User: The target is a Listeria FtsK gamma domain-containing protein: MFILQYDEIVEYVTKMIGEENFNVFHITRKYRIGYDMAQSYINEMLKNGIISQIKTSGINNSYKVIV

The starting nanobody, numbered sequentially like the target, is: EVQLLESGGGEVQPGGSLRLSCAASGFTFSSYTMSWYRQAPGKQREWVSVIQSDGDTDYAESVKGRFTISRDNAKNTLYLQMSSLRAEDTAVYYCAKFRRGGFSSRSDGLFYWGQGTLVTVKP

In silico complex, binder last:
């Protein structure tokens, strides 16, 4: 078991996912963490301008890297 | 080393306009996403706007329609045109470049920051 840090998740999404859209389950599956914890990291990345939410008709839980 | 220097801040009346500039050096400016952030007294620093190397832009909801980010790659300069200014826009404005690599092995944070430029919108 390892302690997950915010900076490690930022590195993963910016380097490994890159230009592709992602959702909370990319984080839960990659790090084997619960939905609420993964969503809190996503919310921090949104607040810090690392990612933005992709606006699609009827679906609003996908994100893209904007840095 | 990366250097970012903001300028153009000042005092304005509500409804006024200012243009902020950020002179960048120490990296290939045209190849990188650039951002503006701001920090009001006693509050957390918040994202304002981003411009990617291809010119694609995005804005925080609180500034959409009033602020315009732009860049001049020949001059290595990032701009923020602010209009329809409100008291809640009062803050120190920071130019930011995303810091790549070494996050977990360094305590430098996610971005390189400038010193900031103060924008005061009079009540």
């Amino acid at each position: 078991m390892f302690i997950l840090q915010y900076d490690e998740i930022v590195e993963y999404v910016t380097k490994m996912i890159g230009e592709e859209n992602f959702n909370v389950f990319h984080i839960t599956r990659k790090y084997r963490i619960g939905y609420d914890m993964a969503q809190s990291y996503i919310n921090e990345m949104l607040k810090n301008g690392i990612i933005s939410q992709i606006k699609t008709s009827g679906i609003n839980n996908s994100y893209k890297v904007i840095v | 080393e990366v250097q970012l220097l903001e300028s153009g801040g000042g005092e304005v009346q509500p409804g006024g306009s200012l243009r902020l500039s950020c002179a960048a050096s120490g990296f290939t400016f045209s190849s990188y996403t650039m951002s503006w952030y701001r920090q009001a007294p006693g509050k957390q620093r918040e994202w304002v706007s981003v411009i990617q190397s291809d010119g694609d832009t995005d804005y925080a909801e609180s500034v959409k329609g009033r602020f315009t980010i732009s860049r001049d790659n020949a001059k290595n300069t990032l701009y923020l045109q602010m209009s329809s200014l409100r008291a809640e826009d009062t803050a120190v404005y920071y130019c930011a470049k995303f810091r790549r690599g070494g996050f977990s092995s360094r305590s430098d944070g996610l971005f390189y920051w400038g010193q900031g430029t103060l924008v005061t919108v009079k009540p």

All structures and changes in binding here are computed, not measured.

The first step makes F98→M and F103→E in the binder's CDR3. What is the expected affinity change?

Advisor: A decrease. Neither the starting design nor the variant docks reliably, so no contacts explain the cost of replacing these two aromatic rings.

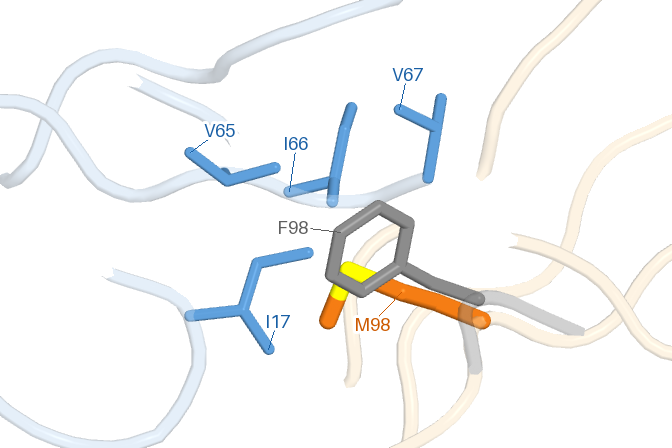
F98→M near target I17, V65, I66 and V67, with the old binder overlaid on the new pose (old side chain gray, new orange, target blue). Here and below, any dashes link polar atoms that lie close in one sampled model; the description keeps to bonds found in a majority of the models.

User: How would binding shift if the binder took on F103→R alone?

Advisor: It is predicted to weaken. The pose remains uncertain, but position 103 may tolerate charge poorly.

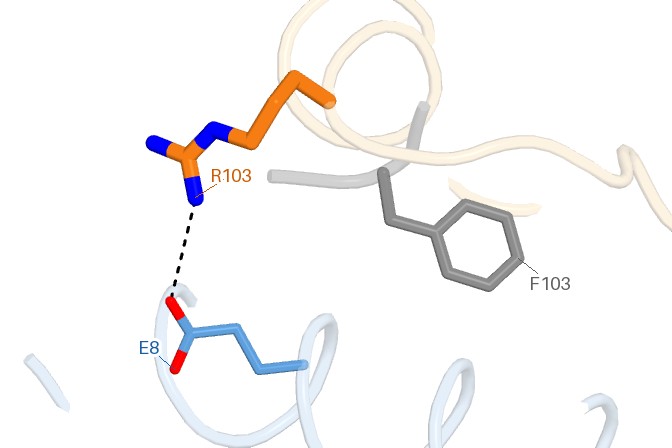
F103→R near target E8, with the old binder overlaid on the new pose.

User: I need a binder at least as good as the parent sequence. Does F98→I with L110→T, both in CDR3, clear that bar?

Advisor: No, its predicted binding falls short. Both substitutions reduce hydrophobic surface, though without a dependable pose that is a tentative explanation.

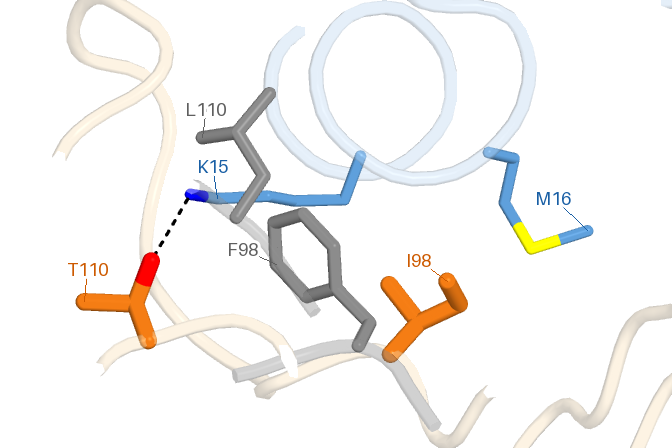
F98→I and L110→T near target K15 and M16, with the old binder overlaid on the new pose.

User: What affinity change is expected from F103→V with S104→G?

Advisor: None to speak of, so the parent sequence stays. Contacts are unresolved, but the ring at 103 seems dispensable in this pairing.

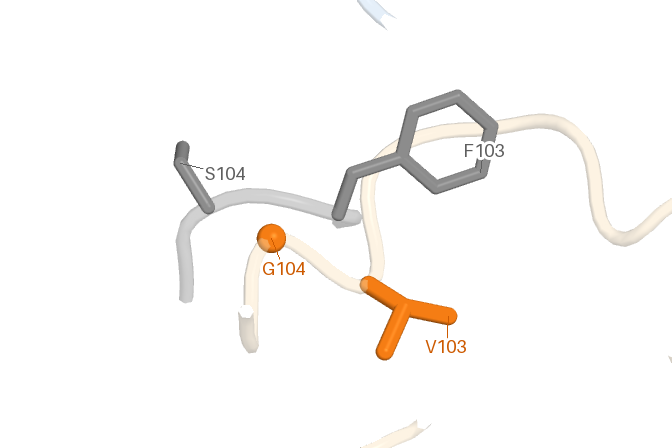
F103→V and S104→G, with the old binder overlaid on the new pose and no target residue close enough to draw.

User: How would binding respond to R106→Y and L110→R?

Advisor: It would likely weaken. The pair relocates a positive charge within CDR3 and removes a leucine, and no trustworthy structure shows which matters.

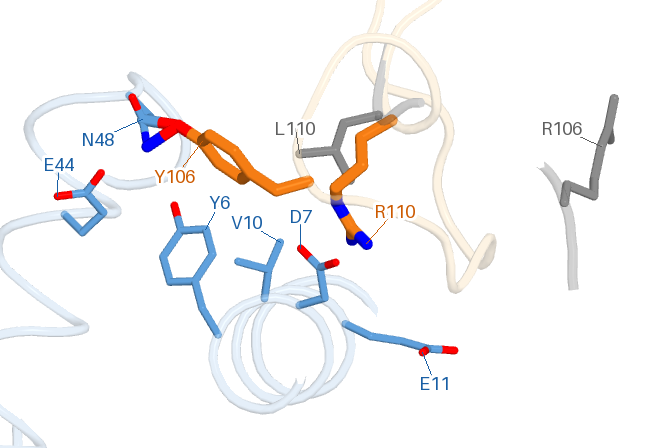
R106→Y and L110→R near target Y6, D7, V10 and E11, with the old binder overlaid on the new pose.

User: Does D58→N in CDR2, with G102→A in CDR3, at least match the parent sequence?

Advisor: Yes, it surpasses it in predicted binding, and both substitutions carry forward. The binder now has a credible pose, with N58 against target I66 and A102 making no lasting contact. Removing a charge beside hydrophobic I66 may help, or alanine may stiffen the loop; their effects are not separated.

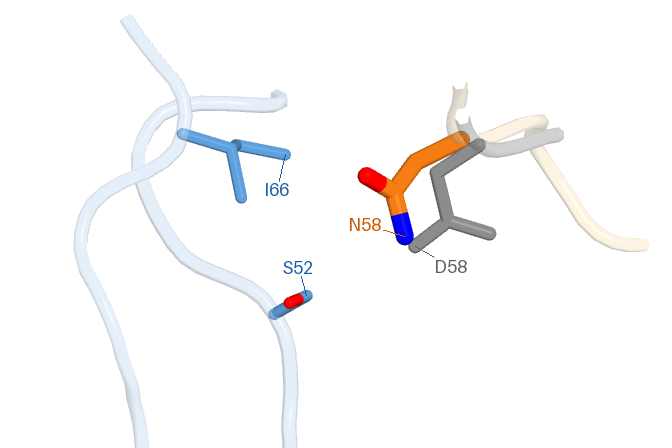
D58→N near target S52 and I66.

User: Binder Q52 rests on target I66, and binder F103 on target D7. What is the expected affinity change for Q52→N with F103→Y?

Advisor: A large decrease, and the pose becomes uncertain. The shorter asparagine may fail to reach I66, although either substitution could be responsible.

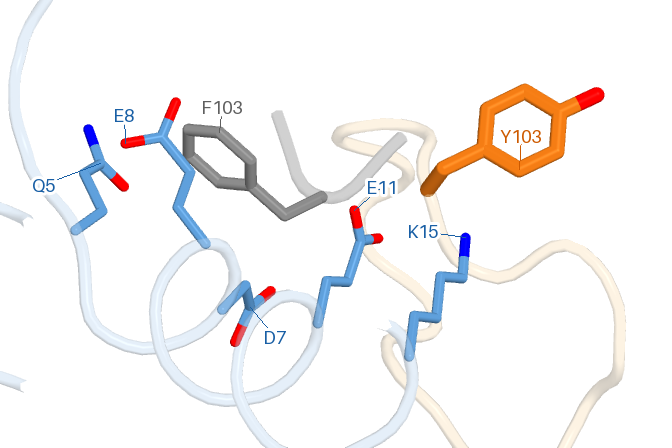
F103→Y near target D7, E8 and E11, overlaid on the earlier pose.

User: How would binding shift with F103→R now, replacing that ring against target D7?

Advisor: It would probably weaken sharply. No reliable pose remains, and the nearby acidic residues apparently do not make arginine a good replacement.

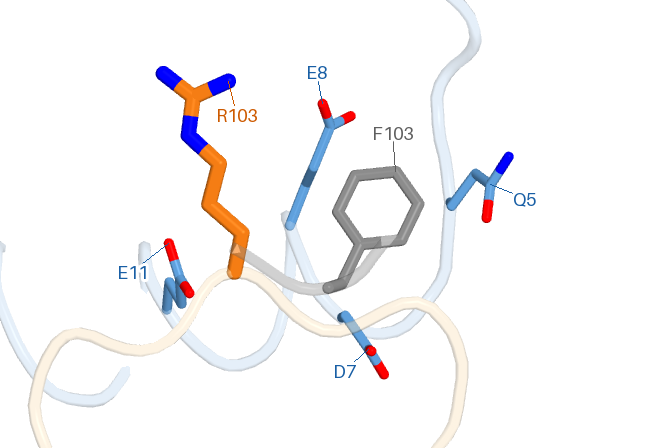
F103→R near target D7, E8 and E11, overlaid on the earlier pose.

User: Binder L110 touches Y6, D7 and V10 on a target helix. Does L110→F, with Q52→R at the target I66 contact, keep up with the parent sequence?

Advisor: No, its modelled binding is weaker, with no clear docking. Both replacements are larger and may crowd the interface.

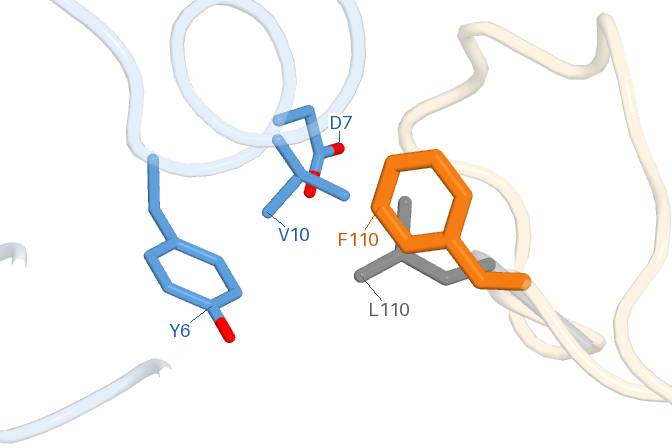
L110→F near target Y6, D7 and V10.

User: Binder N58 lies against target I66. What is the expected affinity change for N58→Y?

Advisor: A large increase, making this the parent sequence. Y58 contacts target S52, K64 and I66, and hydrogen-bonds to K64. The ring probably covers more nonpolar surface while its hydroxyl supplies a polar contact. Binder Q52 also gains a hydrogen bond to the target's I66 backbone, while binder D56 loses its salt bridge to target K64, apparently an affordable loss.

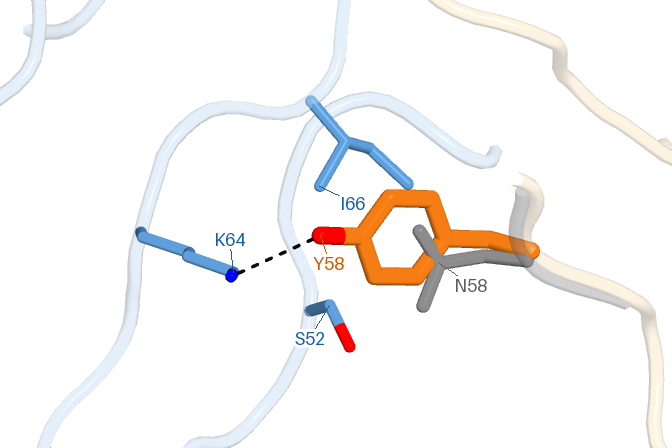
N58→Y near target S52, K64 and I66.

User: Binder Y58 holds those contacts, and binder F98 sits against target V10, T14 and V67. How would binding shift with Y58→M and F98→Y?

Advisor: It would likely weaken greatly, and the docking turns unreliable. Methionine lacks tyrosine's ring and hydroxyl, while Y98 may push a hydroxyl into a largely nonpolar patch.

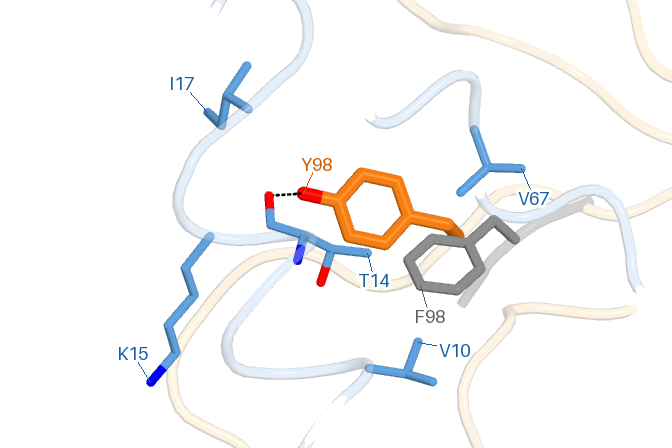
F98→Y near target V10, T14 and V67.

User: Binder T33, in CDR1, touches target V67, and binder F103 now meets target E11. Is T33→F with F103→Q as good as the parent sequence?

Advisor: No, it falls short in the predictions. F33 reaches target I66 and V67, while Q103 only grazes E11. The extra contact may not repay the added bulk at 33 or the reduced packing at 103.

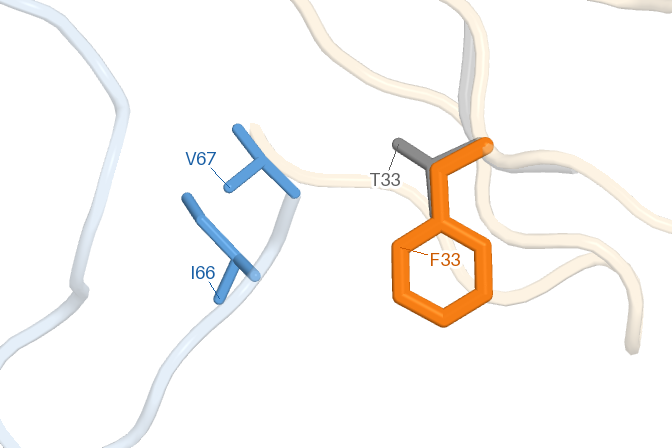
T33→F near target I66 and V67.

User: Binder L110 covers target D7 and V10, and binder F111 covers target I50 and V67. What affinity change is expected from L110→Q with F111→I?

Advisor: A steep decrease, with no settled pose. A polar residue at 110 and a smaller one at 111 plausibly undermine the hydrophobic contact.

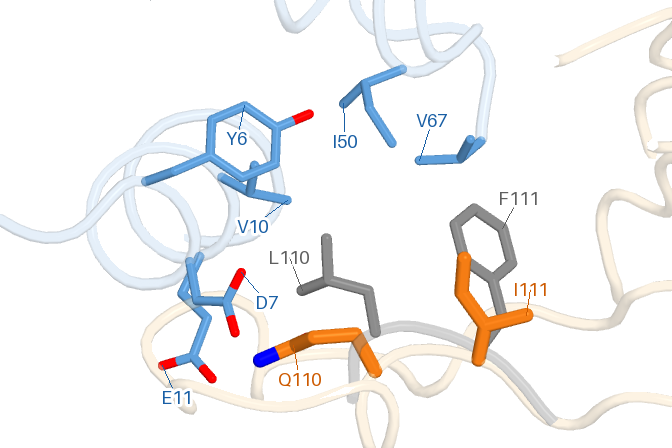
L110→Q and F111→I near target D7, V10, I50 and V67, overlaid on the earlier pose.

User: How would binding shift with T33→V alone, at the contact with target V67?

Advisor: It is predicted to weaken greatly. V33 still touches V67, but binder F111 loses its contact with that residue. Valine resembles threonine with a methyl in place of the hydroxyl, which suggests the hydroxyl matters.

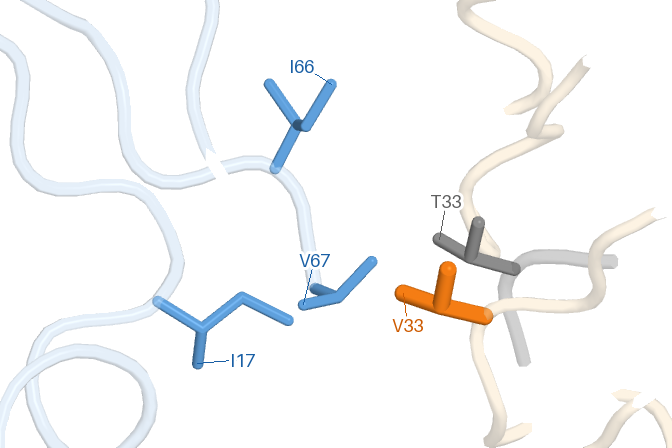
T33→V near target I17, I66 and V67.

User: Binder Q52 hydrogen-bonds to the target's I66 backbone, and binder F111 lies on target I50 and V67. Does Q52→W with F111→G hold level with the parent sequence?

Advisor: No, computed binding falls far short, and the binder's placement is unclear. Tryptophan probably cannot reproduce the backbone bond, and glycine leaves no side chain to pack.

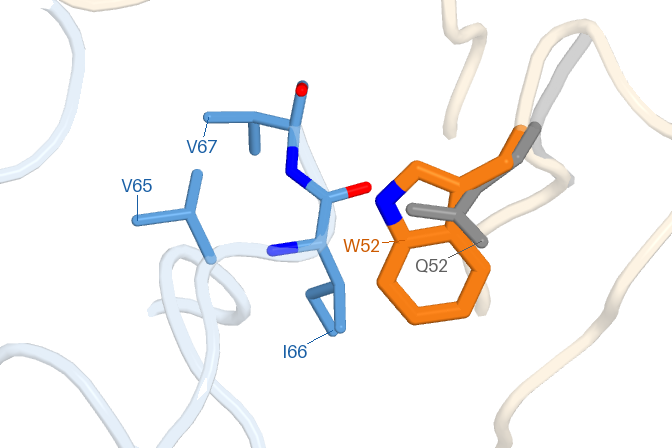
Q52→W near target V65, I66 and V67, overlaid on the earlier pose.

User: Binder V50 touches target I66, and binder L110 touches target D7 and V10. What is the expected affinity change for V50→R with L110→K?

Advisor: A large decrease, without a convincing pose. Both put long, charged side chains at hydrophobic contacts, where shedding water is likely costly.

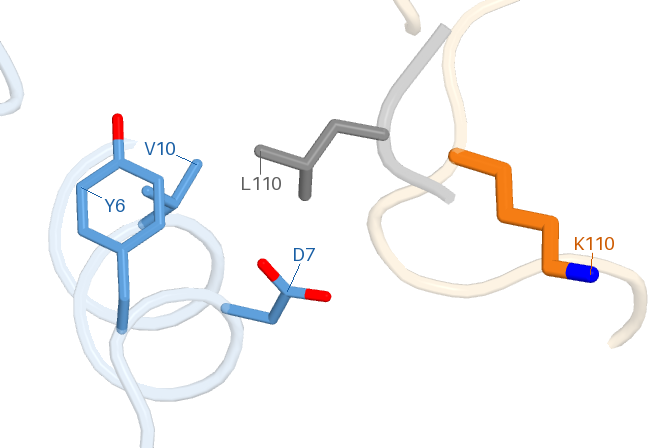
L110→K near target Y6, D7 and V10, overlaid on the earlier pose.

User: Binder R106 forms a salt bridge with target E8. How would binding shift with R106→Y?

Advisor: It would probably not shift, so R106 stays. Y106 leans on target D7 instead, perhaps offsetting the lost salt bridge.

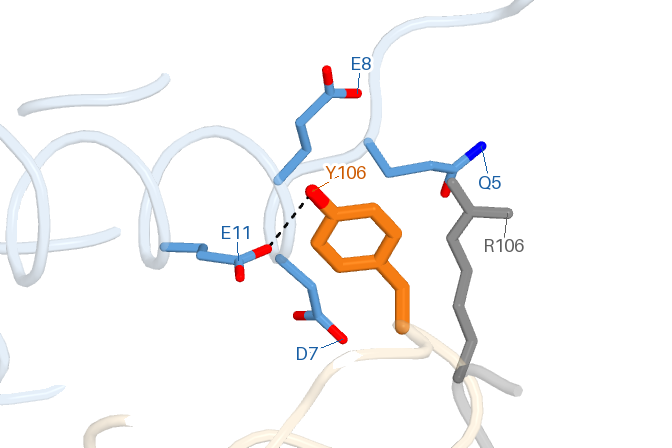
R106→Y near target D7, E8 and E11.

User: Binder T33 contacts target V67, and binder F103 contacts target E11. Does T33→S with F103→Y at least equal the parent sequence?

Advisor: Yes, it exceeds it in predicted binding, and both substitutions are kept. S33 retains the V67 contact and hydrogen-bonds to the target's I66 backbone, while Y103 stays against E11. Losing the methyl may let the hydroxyl at 33 approach the backbone, though neither substitution is tested alone.

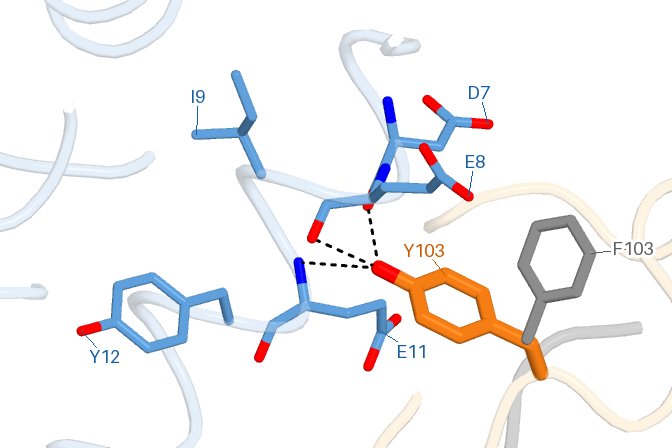
F103→Y near target D7, E8, E11 and Y12.

User: Which design is best overall, and what does this target want from a binder?

Advisor: The best carries T33→S, D58→Y, G102→A and F103→Y: EVQLLESGGGEVQPGGSLRLSCAASGFTFSSYSMSWYRQAPGKQREWVSVIQSDGDTYYAESVKGRFTISRDNAKNTLYLQMSSLRAEDTAVYYCAKFRRGAYSSRSDGLFYWGQGTLVTVKP

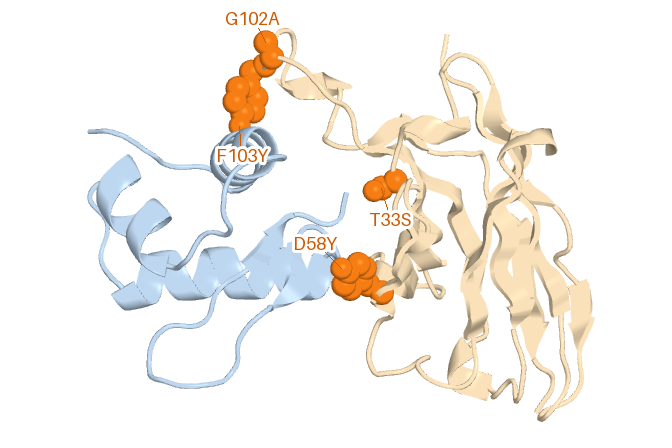
The final complex, with the target pale blue, the binder pale orange and side chains that differ from the start as orange spheres.

Its predicted binding is far better than the starting design's, with moderate confidence in the interface.

The predictions favor surrounding target I66 and V67 with hydrophobic packing and backbone hydrogen bonds. On the binder, that means tyrosine at 58, the clearest single gain, a small hydroxyl-bearing residue at 33, and glutamine at 52. Binder R100 adds a bond to the target's V67 backbone, and framework Y37 and W47 meet target N48.

They also favor nonpolar V50, F98, L110 and F111 in the binder, although the evidence there, as at 52, comes from paired substitutions. Position 103 suits an uncharged side chain such as phenylalanine or tyrosine, and 106 accepts arginine or tyrosine. They disfavor charge at 50, 103 or 110, bulky replacements at 52, smaller residues at 111, and losing the hydroxyl at 33.